The target was a zinc-finger-containing protein from Fimbriiglobus ruber, or possibly one domain of it. Its binding site combined an N-terminal strand, neighbouring loops and a helical patch, and the binder was a nanobody. Every complex described here was modelled, so all structures and binding outcomes are predictions rather than measurements.

Target sequence: MSLFCPYCGSGAKLVLGRAIYADRWPNLSDKAFWACERYPTCDAYVGCHPGTETPLGRLANKELRGWKLKAHNSFDPLWKAKLAKRQREQGPDPKIRARGTGYQWLAGQLGIPVEQCHIGLFDADTCRRVVTLCEPYARRLHSRRAA

Starting nanobody sequence: QVQLVESGGGSVQAGGSLRLSCAASGNTSSLSSFGWFRQAPGKEREGVAALISLIGAIYYADSVKGRFTVSLDNAKNTVYLQMNSLKPEDTALYYCAAGSKLNFDKQLKPEAYDYWGQGTQVTVSA

Residues are numbered sequentially along each chain, without an antibody numbering scheme. Each design was made from, and compared with, the parent sequence, meaning the best one up to that point.

## Design 1: I58Q

I58Q was expected to reduce affinity. In CDR2, Ile58 had formed a backbone hydrogen bond with target Ser2 and packed against target Phe4. The glutamine variant could not be placed reliably, leaving the cause unclear.

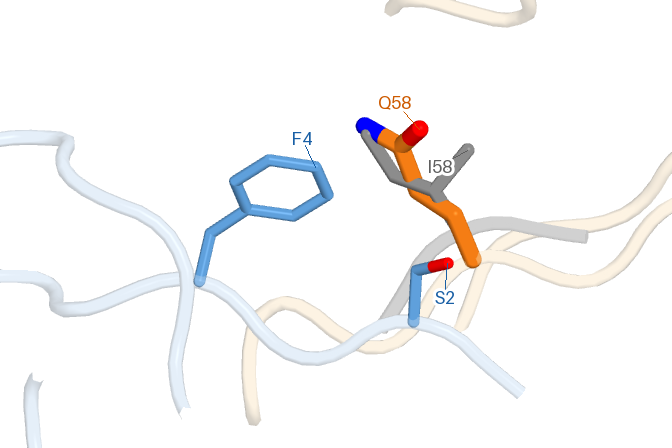
Close-up of I58Q with target Ser2 and Phe4, showing the old side chain in gray, the new one in orange and target residues in blue. Each close-up shows one of several predicted models, with close polar atoms joined by dashes; the description keeps to bonds found in a majority of the models.

## Design 2: S32E

With S32E, predicted binding was weaker. Ser32 of CDR1 had rested against target Gln116, and no dependable complex emerged with glutamate. A negative charge may have been difficult to accommodate beside this neutral side chain.

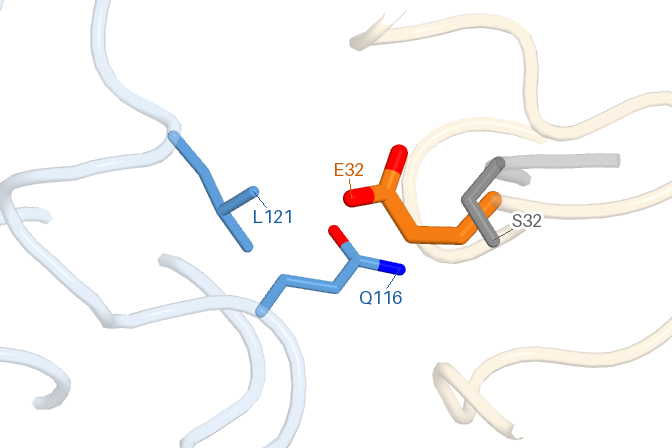
S32E beside target Gln116 and Leu121.

## Design 3: Y59V

The Y59V variant was a poorer predicted binder. Tyr59 of CDR2 had packed against target Met1. The new binding mode was uncertain, but valine probably offered the methionine less surface than an aromatic ring did.

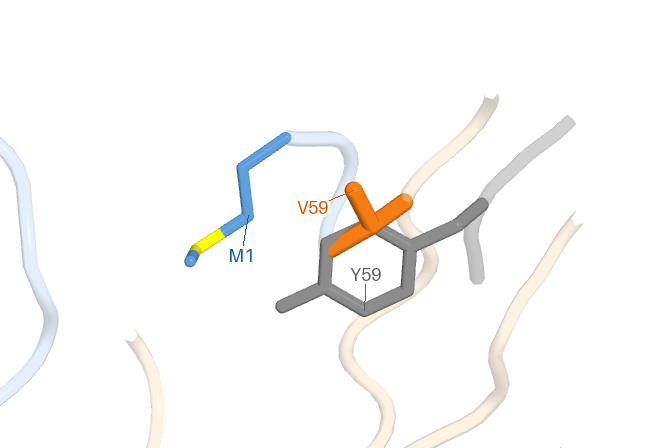
Y59V with target Met1.

## Design 4: Y59H

Y59H was expected to lower affinity. Histidine kept a ring at the position facing target Met1, yet its model was also unreliable. Both replacements were smaller than tyrosine, suggesting that this contact benefited from a broad side chain.

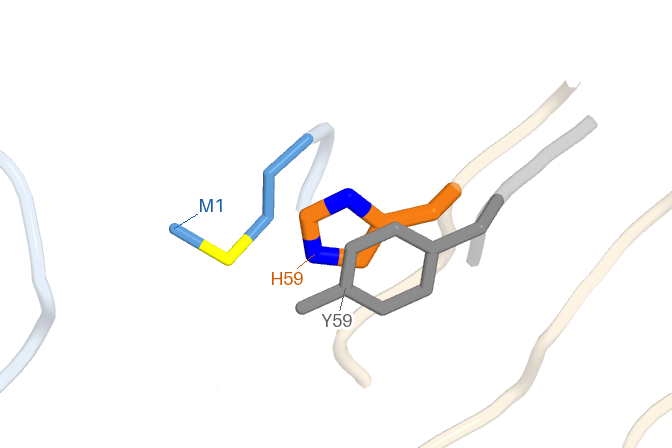
Y59H next to target Met1.

## Design 5: I55D

Predicted binding weakened with I55D. Ile55 of CDR2 had packed against target Gly57 and Arg58. Although aspartate can pair with arginine, no convincing arrangement was found, perhaps because nonpolar packing mattered more here.

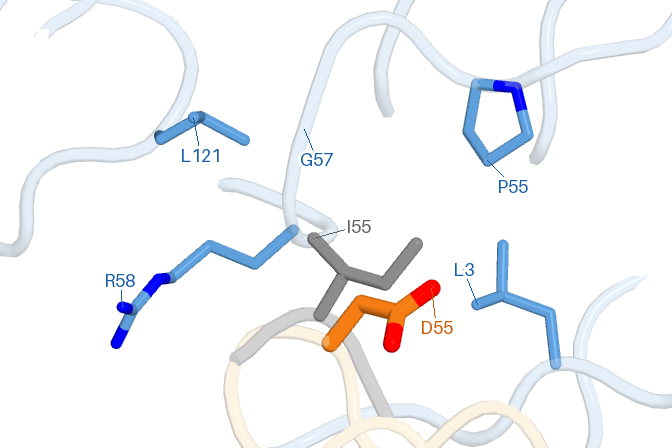
I55D laid onto the parent's pose, with target Leu3, Pro55, Gly57, Arg58 and Leu121.

## Design 6: L54G and S100E

Together, L54G and S100E gave a poorer predicted binder. Leu54 of CDR2 had packed against target Gln116 and Leu121 and made a backbone hydrogen bond to target Arg58. Ser100 of CDR3 had made one to target Gln116. The variant's placement was unresolved, and either the lost leucine side chain or the added charge could have been responsible.

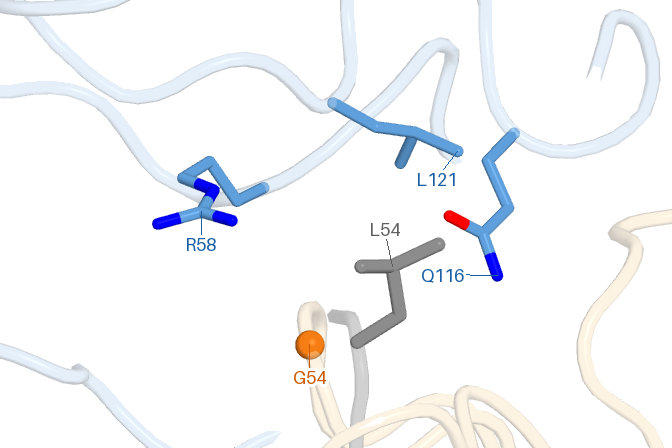
L54G with target Arg58, Gln116 and Leu121.

## Design 7: I58L

I58L led to weaker predicted binding. Leucine preserved the size and hydrophobicity of the isoleucine lying against target Phe4, but yielded no trustworthy complex. The known contacts did not explain why so conservative an edit fared this way.

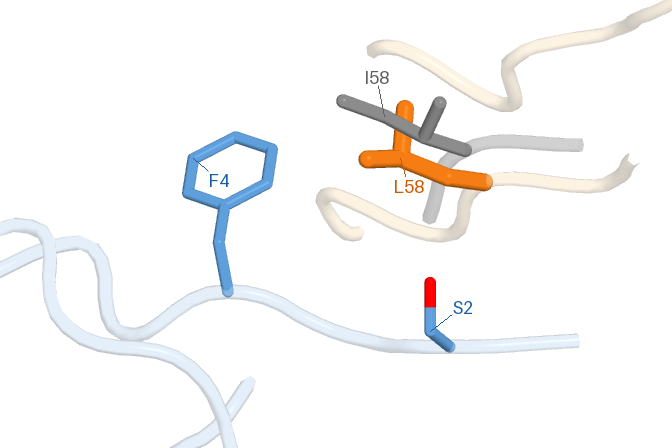
I58L alongside target Ser2 and Phe4.

## Design 8: S32Y and I58Q

Combining S32Y with I58Q was expected to reduce affinity. The edits altered the residues facing target Gln116 and Phe4, respectively, and left the orientation in doubt. Since I58Q alone had already been unfavorable in this parent sequence, the result said little about Tyr32.

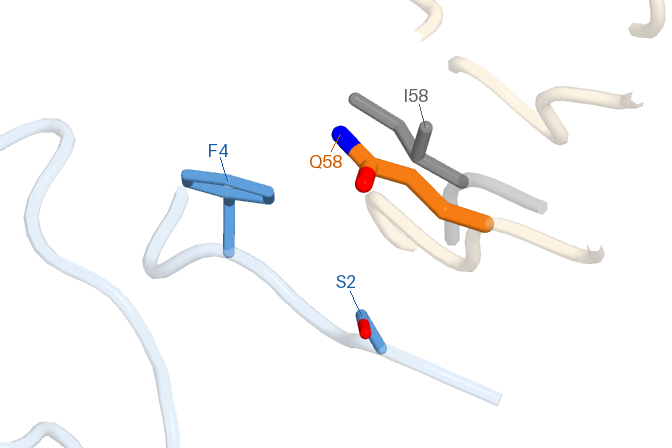
The I58Q edit of this pair, with target Ser2 and Phe4.

## Design 9: G56Y

G56Y produced a far better predicted binder. Gly56 of CDR2 had offered only a backbone hydrogen bond to target Phe4. Tyr56 retained it and added packing against target Phe4 and Pro6, while binder Ser30 gained contact with target Pro113. Aromatic rings pack well against phenylalanine and proline, so tyrosine probably covered a surface that glycine had left bare. This design became the parent sequence.

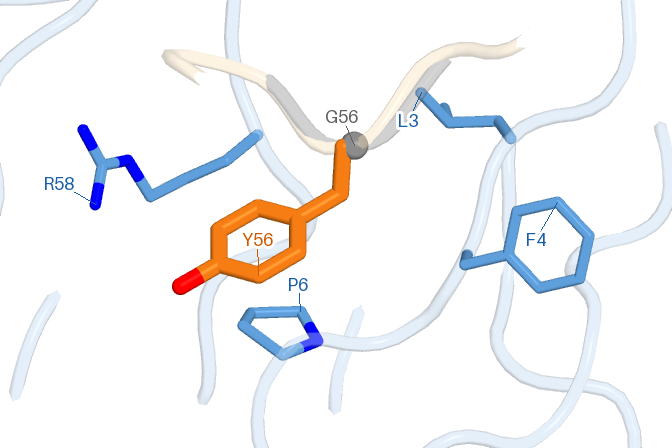
G56Y among target Leu3, Phe4, Pro6 and Arg58.

## Design 10: S100Y

S100Y was expected to enhance affinity. Like the serine before it, Tyr100 made a backbone hydrogen bond to target Gln116, but it also packed against target Pro113. The gain plausibly came from covering that proline without sacrificing the polar contact. The edit was carried forward.

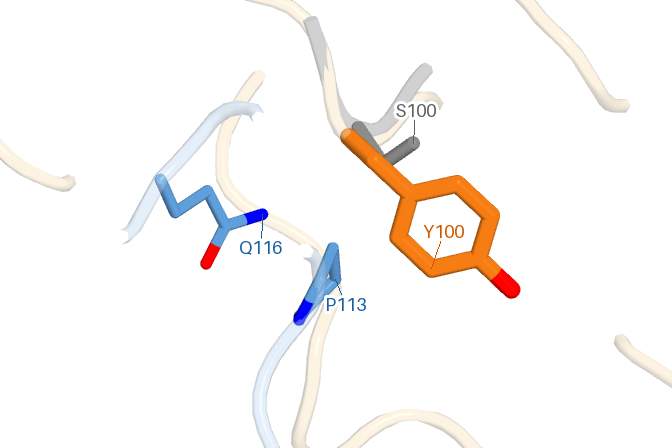
S100Y with target Pro113 and Gln116.

## Design 11: Y56G and Y100N

With Y56G and Y100N, predicted binding was much weaker. The pair removed the rings that had covered target Phe4, Pro6 and Pro113, and no reliable complex remained. This agreed with the earlier gains from both tyrosines, although the share of each edit could not be separated.

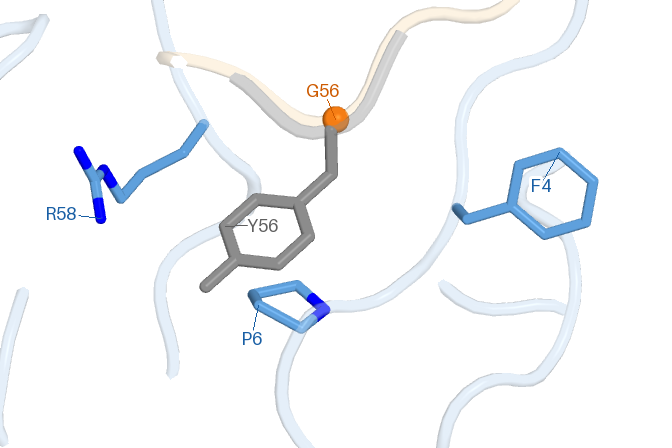
Y56G with target Phe4, Pro6 and Arg58.

## Design 12: S32Y

S32Y left predicted affinity essentially unchanged. In this parent sequence, Ser32 hydrogen-bonded to target Gln116. Tyr32 packed against that residue instead, while binder Leu54 lost its own contact with it. These changes may have offset one another, and serine was retained.

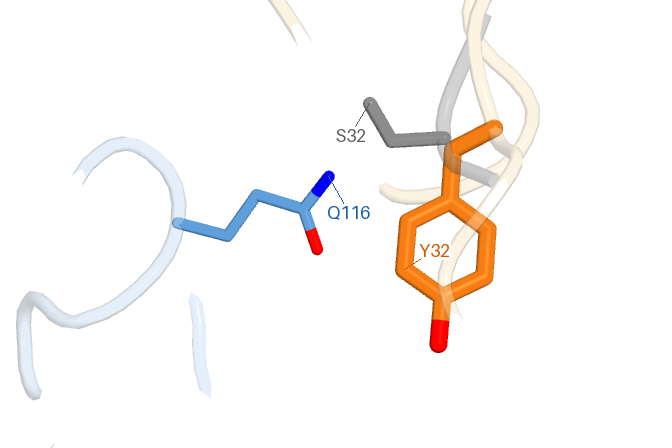
S32Y beside target Gln116.

## Design 13: I55P

The I55P variant was a far poorer predicted binder. Its interface could not be defined, whereas Ile55 had lain against target Gly57 and Arg58. Proline restricts the backbone and may have distorted CDR2 between the contacts made by Leu54 and Tyr56. Like aspartate, it also lacked isoleucine's branched nonpolar side chain.

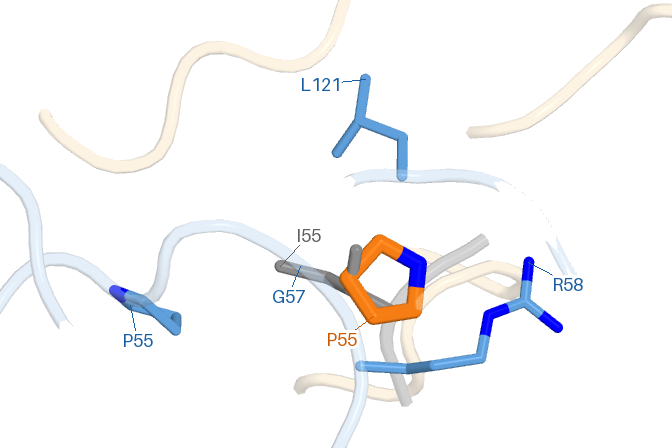
I55P superimposed on the parent's pose, with target Pro55, Gly57, Arg58 and Leu121.

## Design 14: I58Q and F104Y

Predicted binding was stronger with I58Q and F104Y. Gln58 kept both the backbone hydrogen bond to target Ser2 and the packing against target Phe4. In CDR3, Phe104 had touched target Thr54 and Pro55, whereas Tyr104 touched only Thr54. Packing against target Arg58 also passed from binder Ile55 to Tyr56.

These shifts did not clearly explain the gain, and neither edit was tested alone in this background. Because I58Q had been unfavorable in the starting nanobody, its effect may have depended on the surrounding sequence. Both edits entered the parent sequence.

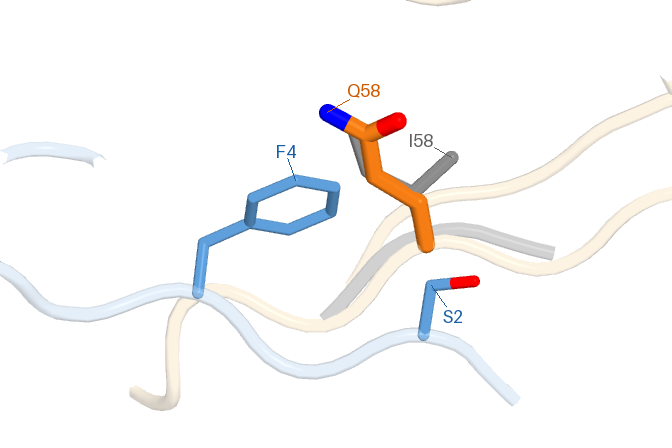
I58Q in this design, with target Ser2 and Phe4.

## Design 15: S32Y

In the updated parent sequence, S32Y made no appreciable difference to predicted binding. Packing again replaced the hydrogen bond to target Gln116, and binder Leu54 again lost contact with that residue. The position seemed to tolerate a ring without profiting from it, so Ser32 stayed.

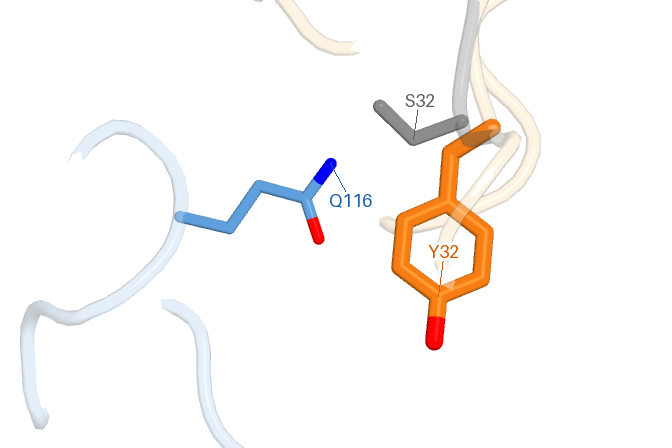
S32Y against target Gln116.

## Design 16: A57H

A57H was expected to reduce affinity sharply. Ala57 had packed against target Met1, between the CDR2 residues whose backbones bonded to the target strand. The variant had no well-defined binding mode, but the larger histidine may have crowded this close pairing.

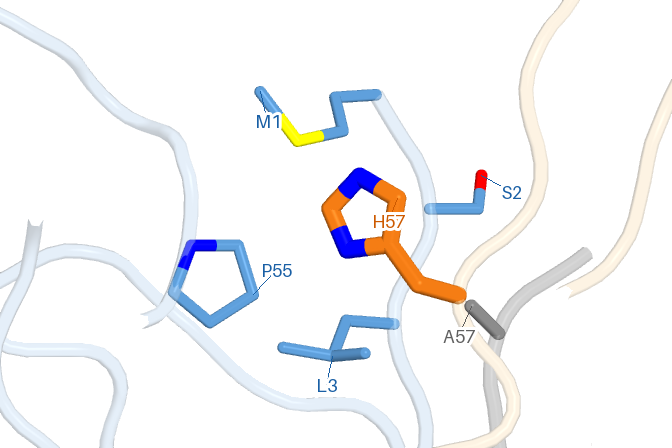
A57H with target Met1, Ser2, Leu3 and Pro55.

## The final design and the target's preferences

Design 14 was the best overall, carrying G56Y, I58Q, S100Y and F104Y. It was a far better predicted binder than the starting nanobody, and its interface was modelled with confidence.

Final nanobody sequence: QVQLVESGGGSVQAGGSLRLSCAASGNTSSLSSFGWFRQAPGKEREGVAALISLIYAQYYADSVKGRFTVSLDNAKNTVYLQMNSLKPEDTALYYCAAGYKLNYDKQLKPEAYDYWGQGTQVTVSA

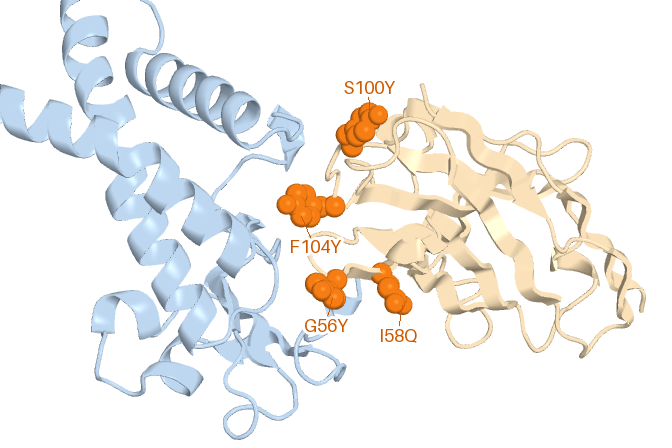
The whole final complex, with the target in pale blue, the binder in pale orange and side chains that differ from the start as orange spheres.

The predictions favored a CDR2 whose backbone paired with target Ser2 and Phe4 through binder positions 58 and 56. The largest gain came from tyrosine at 56, which finally covered target Phe4, Pro6 and Arg58. Around it, the models preferred isoleucine at 55, a small alanine at 57 and a broad tyrosine at 59, the last two meeting target Met1. Gln58 was favored only alongside Tyr104, with Tyr56 and Tyr100 already present.

On the helical side, target Gln116 received hydrogen bonds from binder Ser30, Ser32 and Tyr100, and tyrosine at 100 was favored for its apparent packing on target Pro113. Binder Leu54 and Leu102 supplied nonpolar contacts to target Gln116 and Leu121, respectively, though neither was tested alone. Position 32 accepted serine or tyrosine.

The predictions argued against removing the tyrosines at 56 and 100 together, or combining Gly54 with Glu100. They also disfavored glutamate at 32, aspartate or proline at 55, histidine at 57, leucine at 58, and valine or histidine at 59.